Designing a minibinder for catechol 2,3-dioxygenase

Target, catechol 2,3-dioxygenase from Actinomycetota: MQFSKFATAILVEDVAATRDFLVEKLGFKVTVDLGWYVDFCHESAESFMFDIVQVDHPSTPEPYRGRPVAGTIFALVVEDAAAEEARLREAGAEIVKACTDEPWGQRHFYVAVPGGLLLELVQMIAPDPAWLAANGL

Starting binder: SERIREMFDQIRRELIAAGATEQLAFLESINPDALTEDEVRQELIELANRLDNAGFHDVAYAVGQDMKFYLKN

Co-folded model of the target and the binder:
């Protein structure tokens, strides 16, 4: 199967709250706002295609209507994860898991975005040499 | 532009299929050649609001997706 574009529509409990967090805390820009549907862009990524949709809006097929986003992690790769964590904590964001270095080469933390979306902010770091050796790498 | 004309053709087909005759008349009142892309976006936001208010929720969502896929940021 081939496709030409990839986009996501994320069902959220409170579109305004999710929108405001993404705009005010993460620097997203709104390109379309229908109240129940908001589309974004971001200076960091020209082809960034996602929108948020009010979870109970009738445009969603009935078996999935009223089912907010779950089991999904929205990941952004950043220059300095510790600095972003400190900034977001000071701004009142809910840090779900504090910034941690993983031996395979990631420094990351998790934020609860209002409306039910889980956000991960990742800094690429050098892997742990002992871990590499232990795994034959 | 050819991209905007393709978008209008897609939206027209969606409106015809749904029987959204008042909203089709609104679409046909728009001359995209006389507008900037931002002005086209604003007219289609109005179209989507009219569709949603009239109960054409699936088509309102489709117009939102059409804007995402055809218009530049």
């Amino acid at each position: 199967m081939q496709f030409s574009k990839f986009a996501t529509a994320i069902l959220v409990e409170d579109v305004a709250a999710t929108r405001d967090f993404l705009v005010e805390k993460l620097g997203f820009k709104v390109t379309v706002d229908l109240g129940w549907y908001v589309d974004f862009c971001h200076e960091s990524a020209e082809s960034f295609m996602f929108d948020i949709v009010q979870v109970d809006h009738p445009s969603t097929p009935e078996p999935y209507r009223g089912r907010p986003v779950a089991g999904t992690i929205f990941a952004l790769v950043v220059e300095d994860a510790a600095a972003e964590e400190a900034r977001l904590r000071e701004a009142g964001a809910e840090i779900v898991k504090a910034c941690t270095d993983e031996p395979w080469g990631q420094r990351h933390f998790y934020v609860a975005v209002p409306g039910g979306l889980l956000l991960e902010l990742v800094q690429m770091i050098a892997p742990d040499p002992a871990w590499l050796a232990a795994n034959g790498l | 532009s050819e991209r905007i004309r393709e978008m209008f053709d897609q939206i027209r087909r969606e409106l015809i299929a749904a029987g959204a005759t008042e909203q089709l008349a609104f679409l046909e009142s728009i001359n995209p050649d006389a507008l900037t892309e931002d002005e086209v976006r604003q007219e289609l936001i109005e179209l989507a609001n009219r569709l949603d208010n009239a109960g054409f929720h699936d088509v309102a969502y489709a117009v939102g997706q059409d804007m995402k896929f055809y218009l530049k940021n």

Nothing here was tested in the lab: all structures and effects on binding are computed predictions.

1. Would A48L+Q65M be a gain or a loss for binding? Binder A48 rests against target L34, and binder Q65 hydrogen-bonds to target Y37 and D51. Prediction: a large loss, with no reliable bound structure. Leucine may crowd L34, and methionine is poorly suited to those hydrogen bonds. The starting design remains the current lead.

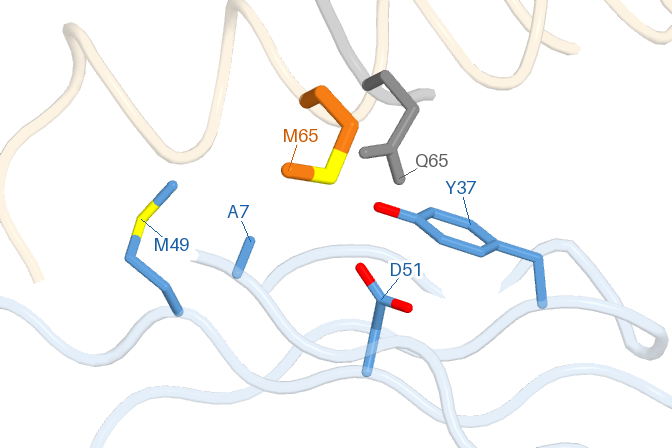
Q65M near target Y37 and D51, with the old side chain gray, the new one orange and target residues blue. In every panel, a dashed line is a polar contact in that particular model; the text follows the consensus of the predictions, so the two can differ.

2. What is the verdict on I45N+D52H+K68L? Binder I45 lies against target V32 and L34, D52 meets target W36 and H57, and K68 forms salt bridges with target D39 and D51. Prediction: much weaker binding, and no trustworthy placement. Putting polar asparagine on a hydrophobic patch while removing two interface charges may be too much.

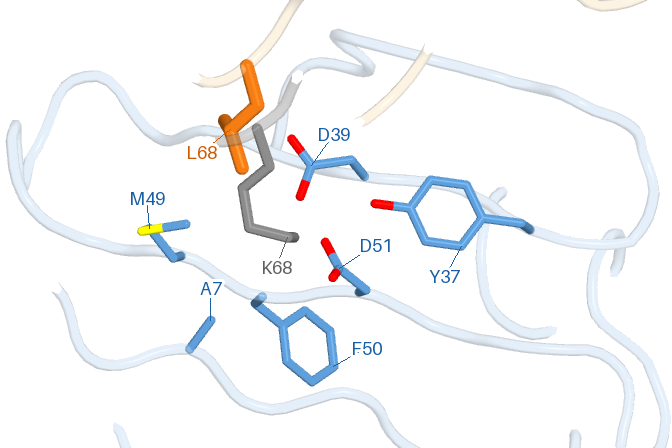
K68L near target D39, M49 and D51.

3. Is I45K+G64R+F69Y good or bad for binding? Binder I45 covers target V32 and L34, G64 makes a backbone hydrogen bond to target Y37, and F69 touches target K5, A7 and M49. Prediction: very bad, with no convincing complex. Lysine suits a nonpolar patch poorly, and arginine may not fit where glycine sat.

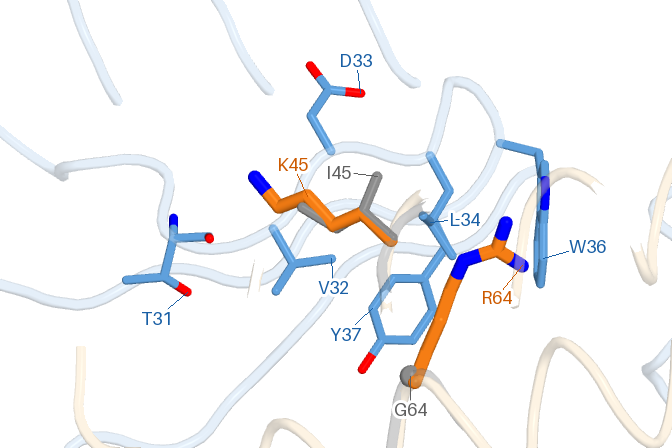
G64R and I45K near target V32, L34 and Y37, laid onto the earlier pose.

4. Does I45L+H57Y+A60V make a better binder than the current lead? Binder I45 contacts target V32 and L34, binder H57 meets target H57 and P58, and binder A60 touches target W36. Prediction: no, a far poorer one, without a dependable pose. Larger side chains at 57 and 60 could push helix 4 away.

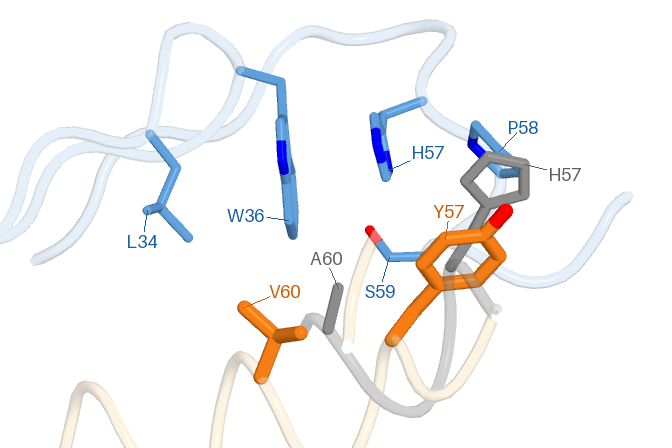
H57Y and A60V near target W36, H57 and P58.

5. Would D52E+Q65R+K68M bind better or worse? Binder D52 touches target W36 and hydrogen-bonds to target H57, Q65 bonds to target Y37 and D51, and K68 pairs with target D39 and D51. Prediction: better, so this becomes the current lead. E52 keeps its contacts and packs more against target H57. R65 lies on Y37 and pairs with D51, while M68 nestles against target A7, D39, M49 and D51. Binder K72 now pairs with D39 and hydrogen-bonds to the backbone of target F40 and F48, though F69 and N73 lose some packing. Sharing the two aspartates between two basic residues may help, but no single mutation can be credited.

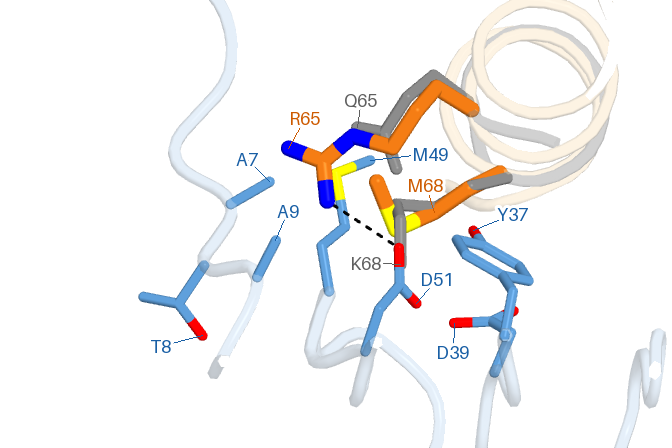
K68M and Q65R near target Y37, D39, M49 and D51.

6. Is R41K+E52G a gain or a loss? Binder R41 leans on target V32, and E52 engages target W36 and H57. Prediction: a large loss, leaving the binding mode unresolved. Glycine offers no side chain for those contacts and may loosen helix 3.

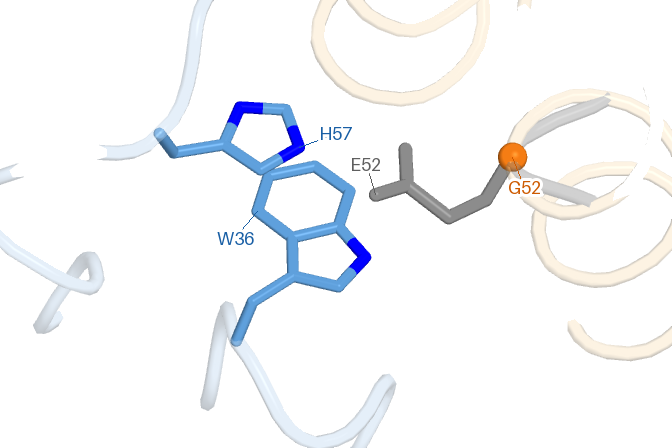
E52G near target W36 and H57, laid onto the earlier pose.

7. How does binding fare with R65K+F69Y? Binder R65 contacts target Y37 and D51, and F69 touches target K5. Prediction: no real change, so the current lead stays. K65 keeps the D51 salt bridge but leaves Y37, while Y69 touches K5 and target M49 and makes a backbone hydrogen bond to K5. Preserving the charge and the ring seems sufficient.

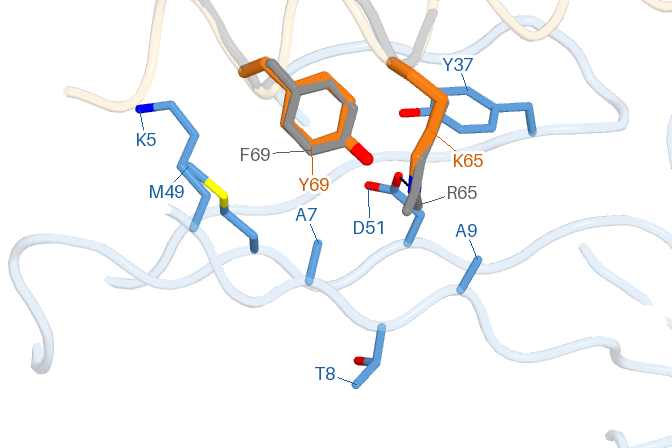
R65K and F69Y near target K5, Y37, M49 and D51.

8. Good or bad for binding: E52I+F69Y+N73Y? Binder E52 hydrogen-bonds to target H57, F69 rests on target K5, and N73 grazes target S47. Prediction: very bad, with no credible docking. Since Y69 was tolerated in step 7, suspicion falls on the loss of glutamate's hydrogen bond or the bulky terminal tyrosine.

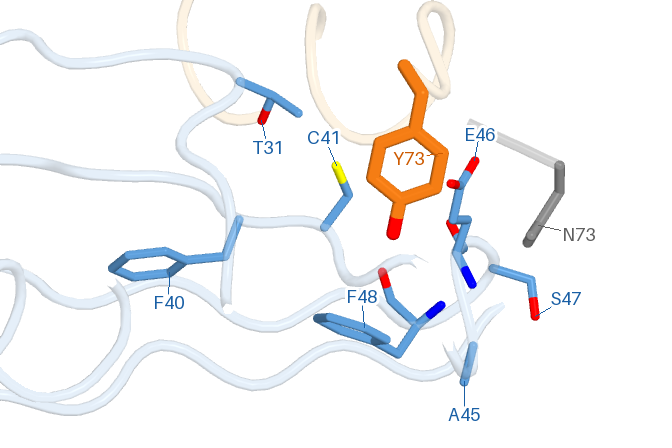
N73Y near target C41, S47 and F48, laid onto the earlier pose.

9. Does I45A+K72L improve on the current lead? Binder I45 sits on target V32 and L34, while K72 engages target D39, F40, F48 and M49. Prediction: no, it is a poorer binder. A45 only brushes L34, binder R41 leaves V32, and L72 makes no lasting contact. Both patches lose their grip, which probably explains the drop.

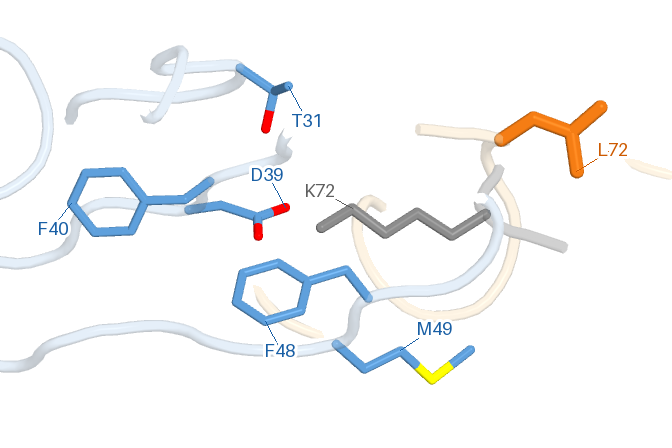
K72L near target D39, F40 and F48.

10. Would R65H+K72N bind better or worse? Binder R65 pairs with target D51, and K72 with target D39 and the nearby backbone. Prediction: worse. H65 still touches target Y37, and H65 and N72 hydrogen-bond to D51 and D39 respectively. However, both salt bridges and lysine's bonds to the backbone disappear. Short, neutral asparagine probably cannot match lysine's reach and charge.

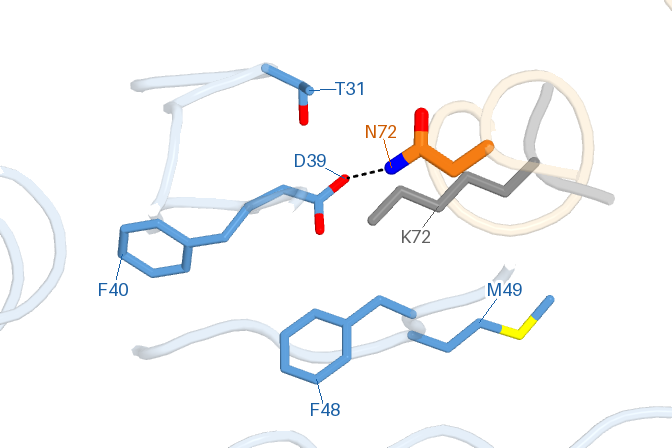
K72N near target D39, F40 and F48.

11. Would E6A+M7Q+M68R bring a gain or a loss? Binder E6 and M7 lie in helix 1, off the interface, while M68 touches target A7, D39, M49 and D51. Prediction: a large loss. R68 pairs with D39 and bonds to the backbone of target F40 and F48, but binder R41, I45 and G64 each lose a contact. Arginine may compete for K72's site, or M7Q may disturb the fold.

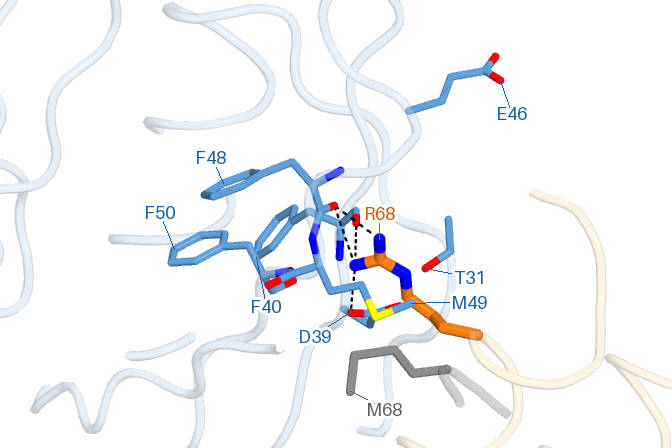
M68R near target D39, F40 and F48.

12. What is the verdict on R41H+M68Y? Binder R41 touches target V32, and M68 lies among target A7, D39, M49 and D51. Prediction: much weaker binding, with no settled pose. A rigid ring may not fit where flexible methionine does, though R41H could contribute.

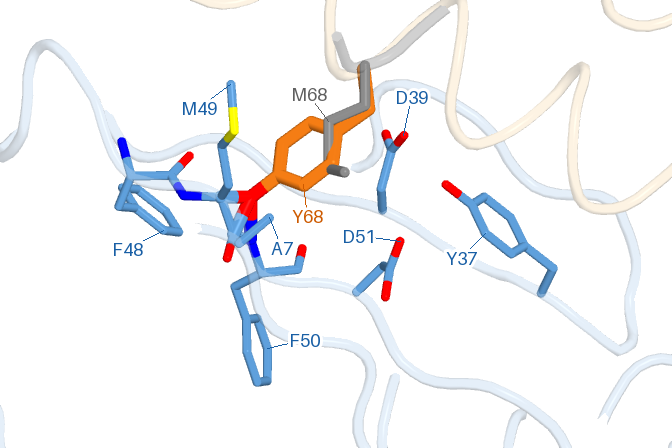
M68Y near target A7, D39, M49 and D51.

13. Is N49R+D58N+A60V good or bad? Binder N49 skims target L34, D58 skims target P58 and S59, and A60 rests on target W36. Prediction: very bad, and the binder cannot be placed reliably. A60V also appeared in step 4, hinting at little room beside W36, although it is never tested alone.

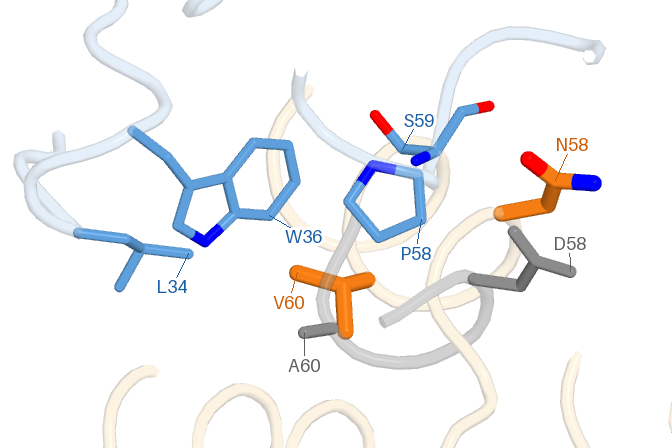
A60V and D58N near target W36, P58 and S59.

14. Is the R41T+I45L version a better binder? Binder R41 and I45 both touch target V32, and I45 also reaches target L34. Prediction: no, a poorer one. L45 keeps both contacts, while T41 merely grazes target T31 and binder M68 leaves target A7. These small shifts do not clearly explain the result.

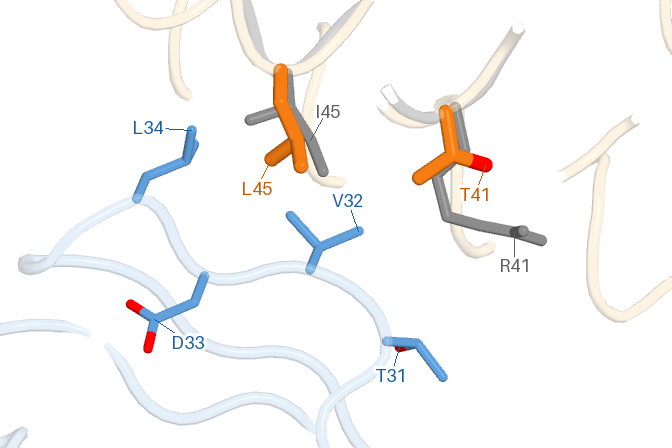
I45L and R41T near target T31, V32 and L34.

15. Would I45V+R65T+N73V bind better or worse? Binder I45 covers target V32 and L34, R65 contacts target Y37 and D51, and N73 brushes target S47. Prediction: about the same, so the current lead stays. V45 holds only L34, binder R41 leaves V32, T65 makes faint contact and V73 none that lasts. The D51 salt bridge thus seems dispensable here, pointing toward K72N as the problem in step 10.

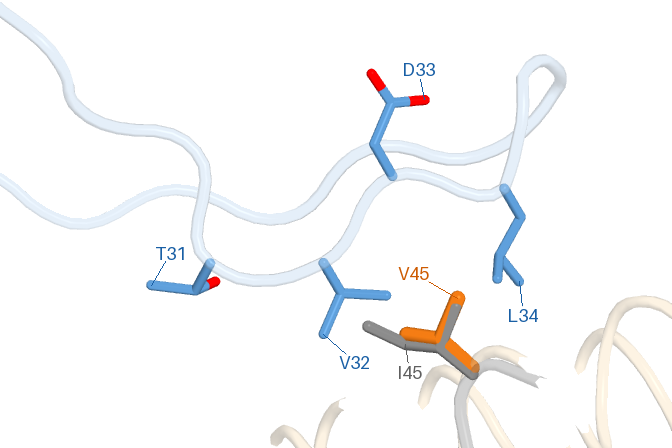
I45V near target V32 and L34.

16. Is A17E+G64A+N73Q a gain or a loss? Binder A17 is away from the target, G64 makes a backbone hydrogen bond to target Y37, and N73 grazes target S47. Prediction: a gain, and the variant becomes the current lead. A64 now packs against Y37, and binder F69 regains target M49. E17 stays off the interface, and Q73 only brushes target K5. Alanine's methyl may fill a small gap and steady helix 4, though its share is not isolated.

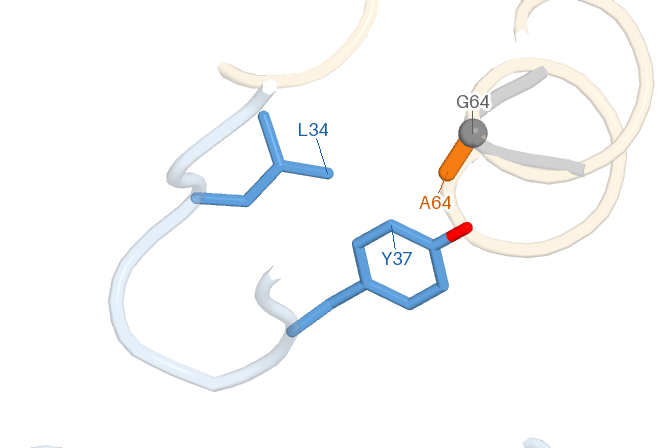
G64A near target L34 and Y37.

17. What is the verdict on R13E+Q73N? Binder R13 has no lasting target contact, and Q73 skims target K5. Prediction: stronger binding, so both mutations are kept. E13 remains off the interface, the restored N73 lightly touches target K5 and S47, and binder F69 regains target A7. The contacts offer little explanation.

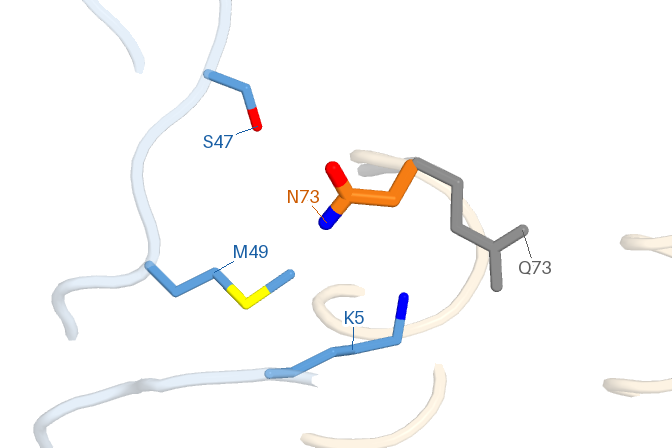
Q73N near target K5 and S47.

The best design overall comes from step 17. It carries R13E+A17E+D52E+G64A+Q65R+K68M and is predicted to bind far better than the start, with a confidently modelled interface.

Final binder: SERIREMFDQIREELIEAGATEQLAFLESINPDALTEDEVRQELIELANRLENAGFHDVAYAVARDMMFYLKN

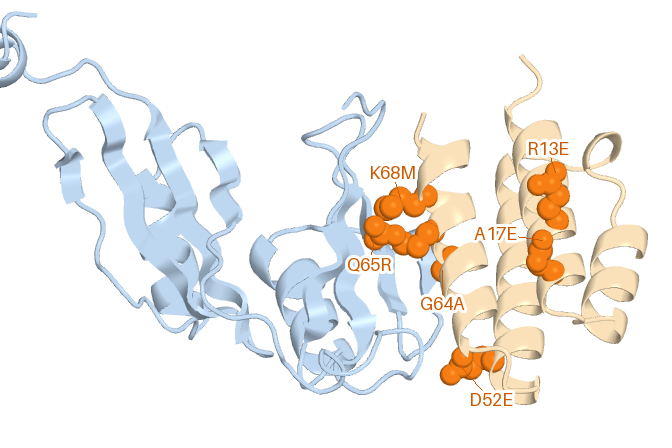
The final complex, with the target pale blue, the binder pale orange and side chains that differ from the start as orange spheres.

What does this target want? The predictions favor a binder that grips with helices 3 and 4. On helix 3, they favor keeping R41 and A48, with isoleucine or perhaps valine at 45, over target V32 and L34, and glutamate at 52 for target W36 and H57.

On helix 4, they favor alanines at 60 and 64 against target W36 and Y37, methionine at 68 and an aromatic ring at 69 by target M49, and lysine at 72 for target D39 and the adjacent backbone. Arginine at 65 pairs with target D51, but lysine and threonine appear tolerated. Binder H57, Y61 and M67 also carry contacts, the last two never varied.

The predictions disfavor polar or very small residues at 45, loss of the acid at 52, larger side chains at 48 and 60, arginine at 64, arginine or tyrosine at 68, and removal of K72. Every step combines mutations, so these single-position preferences remain inferences.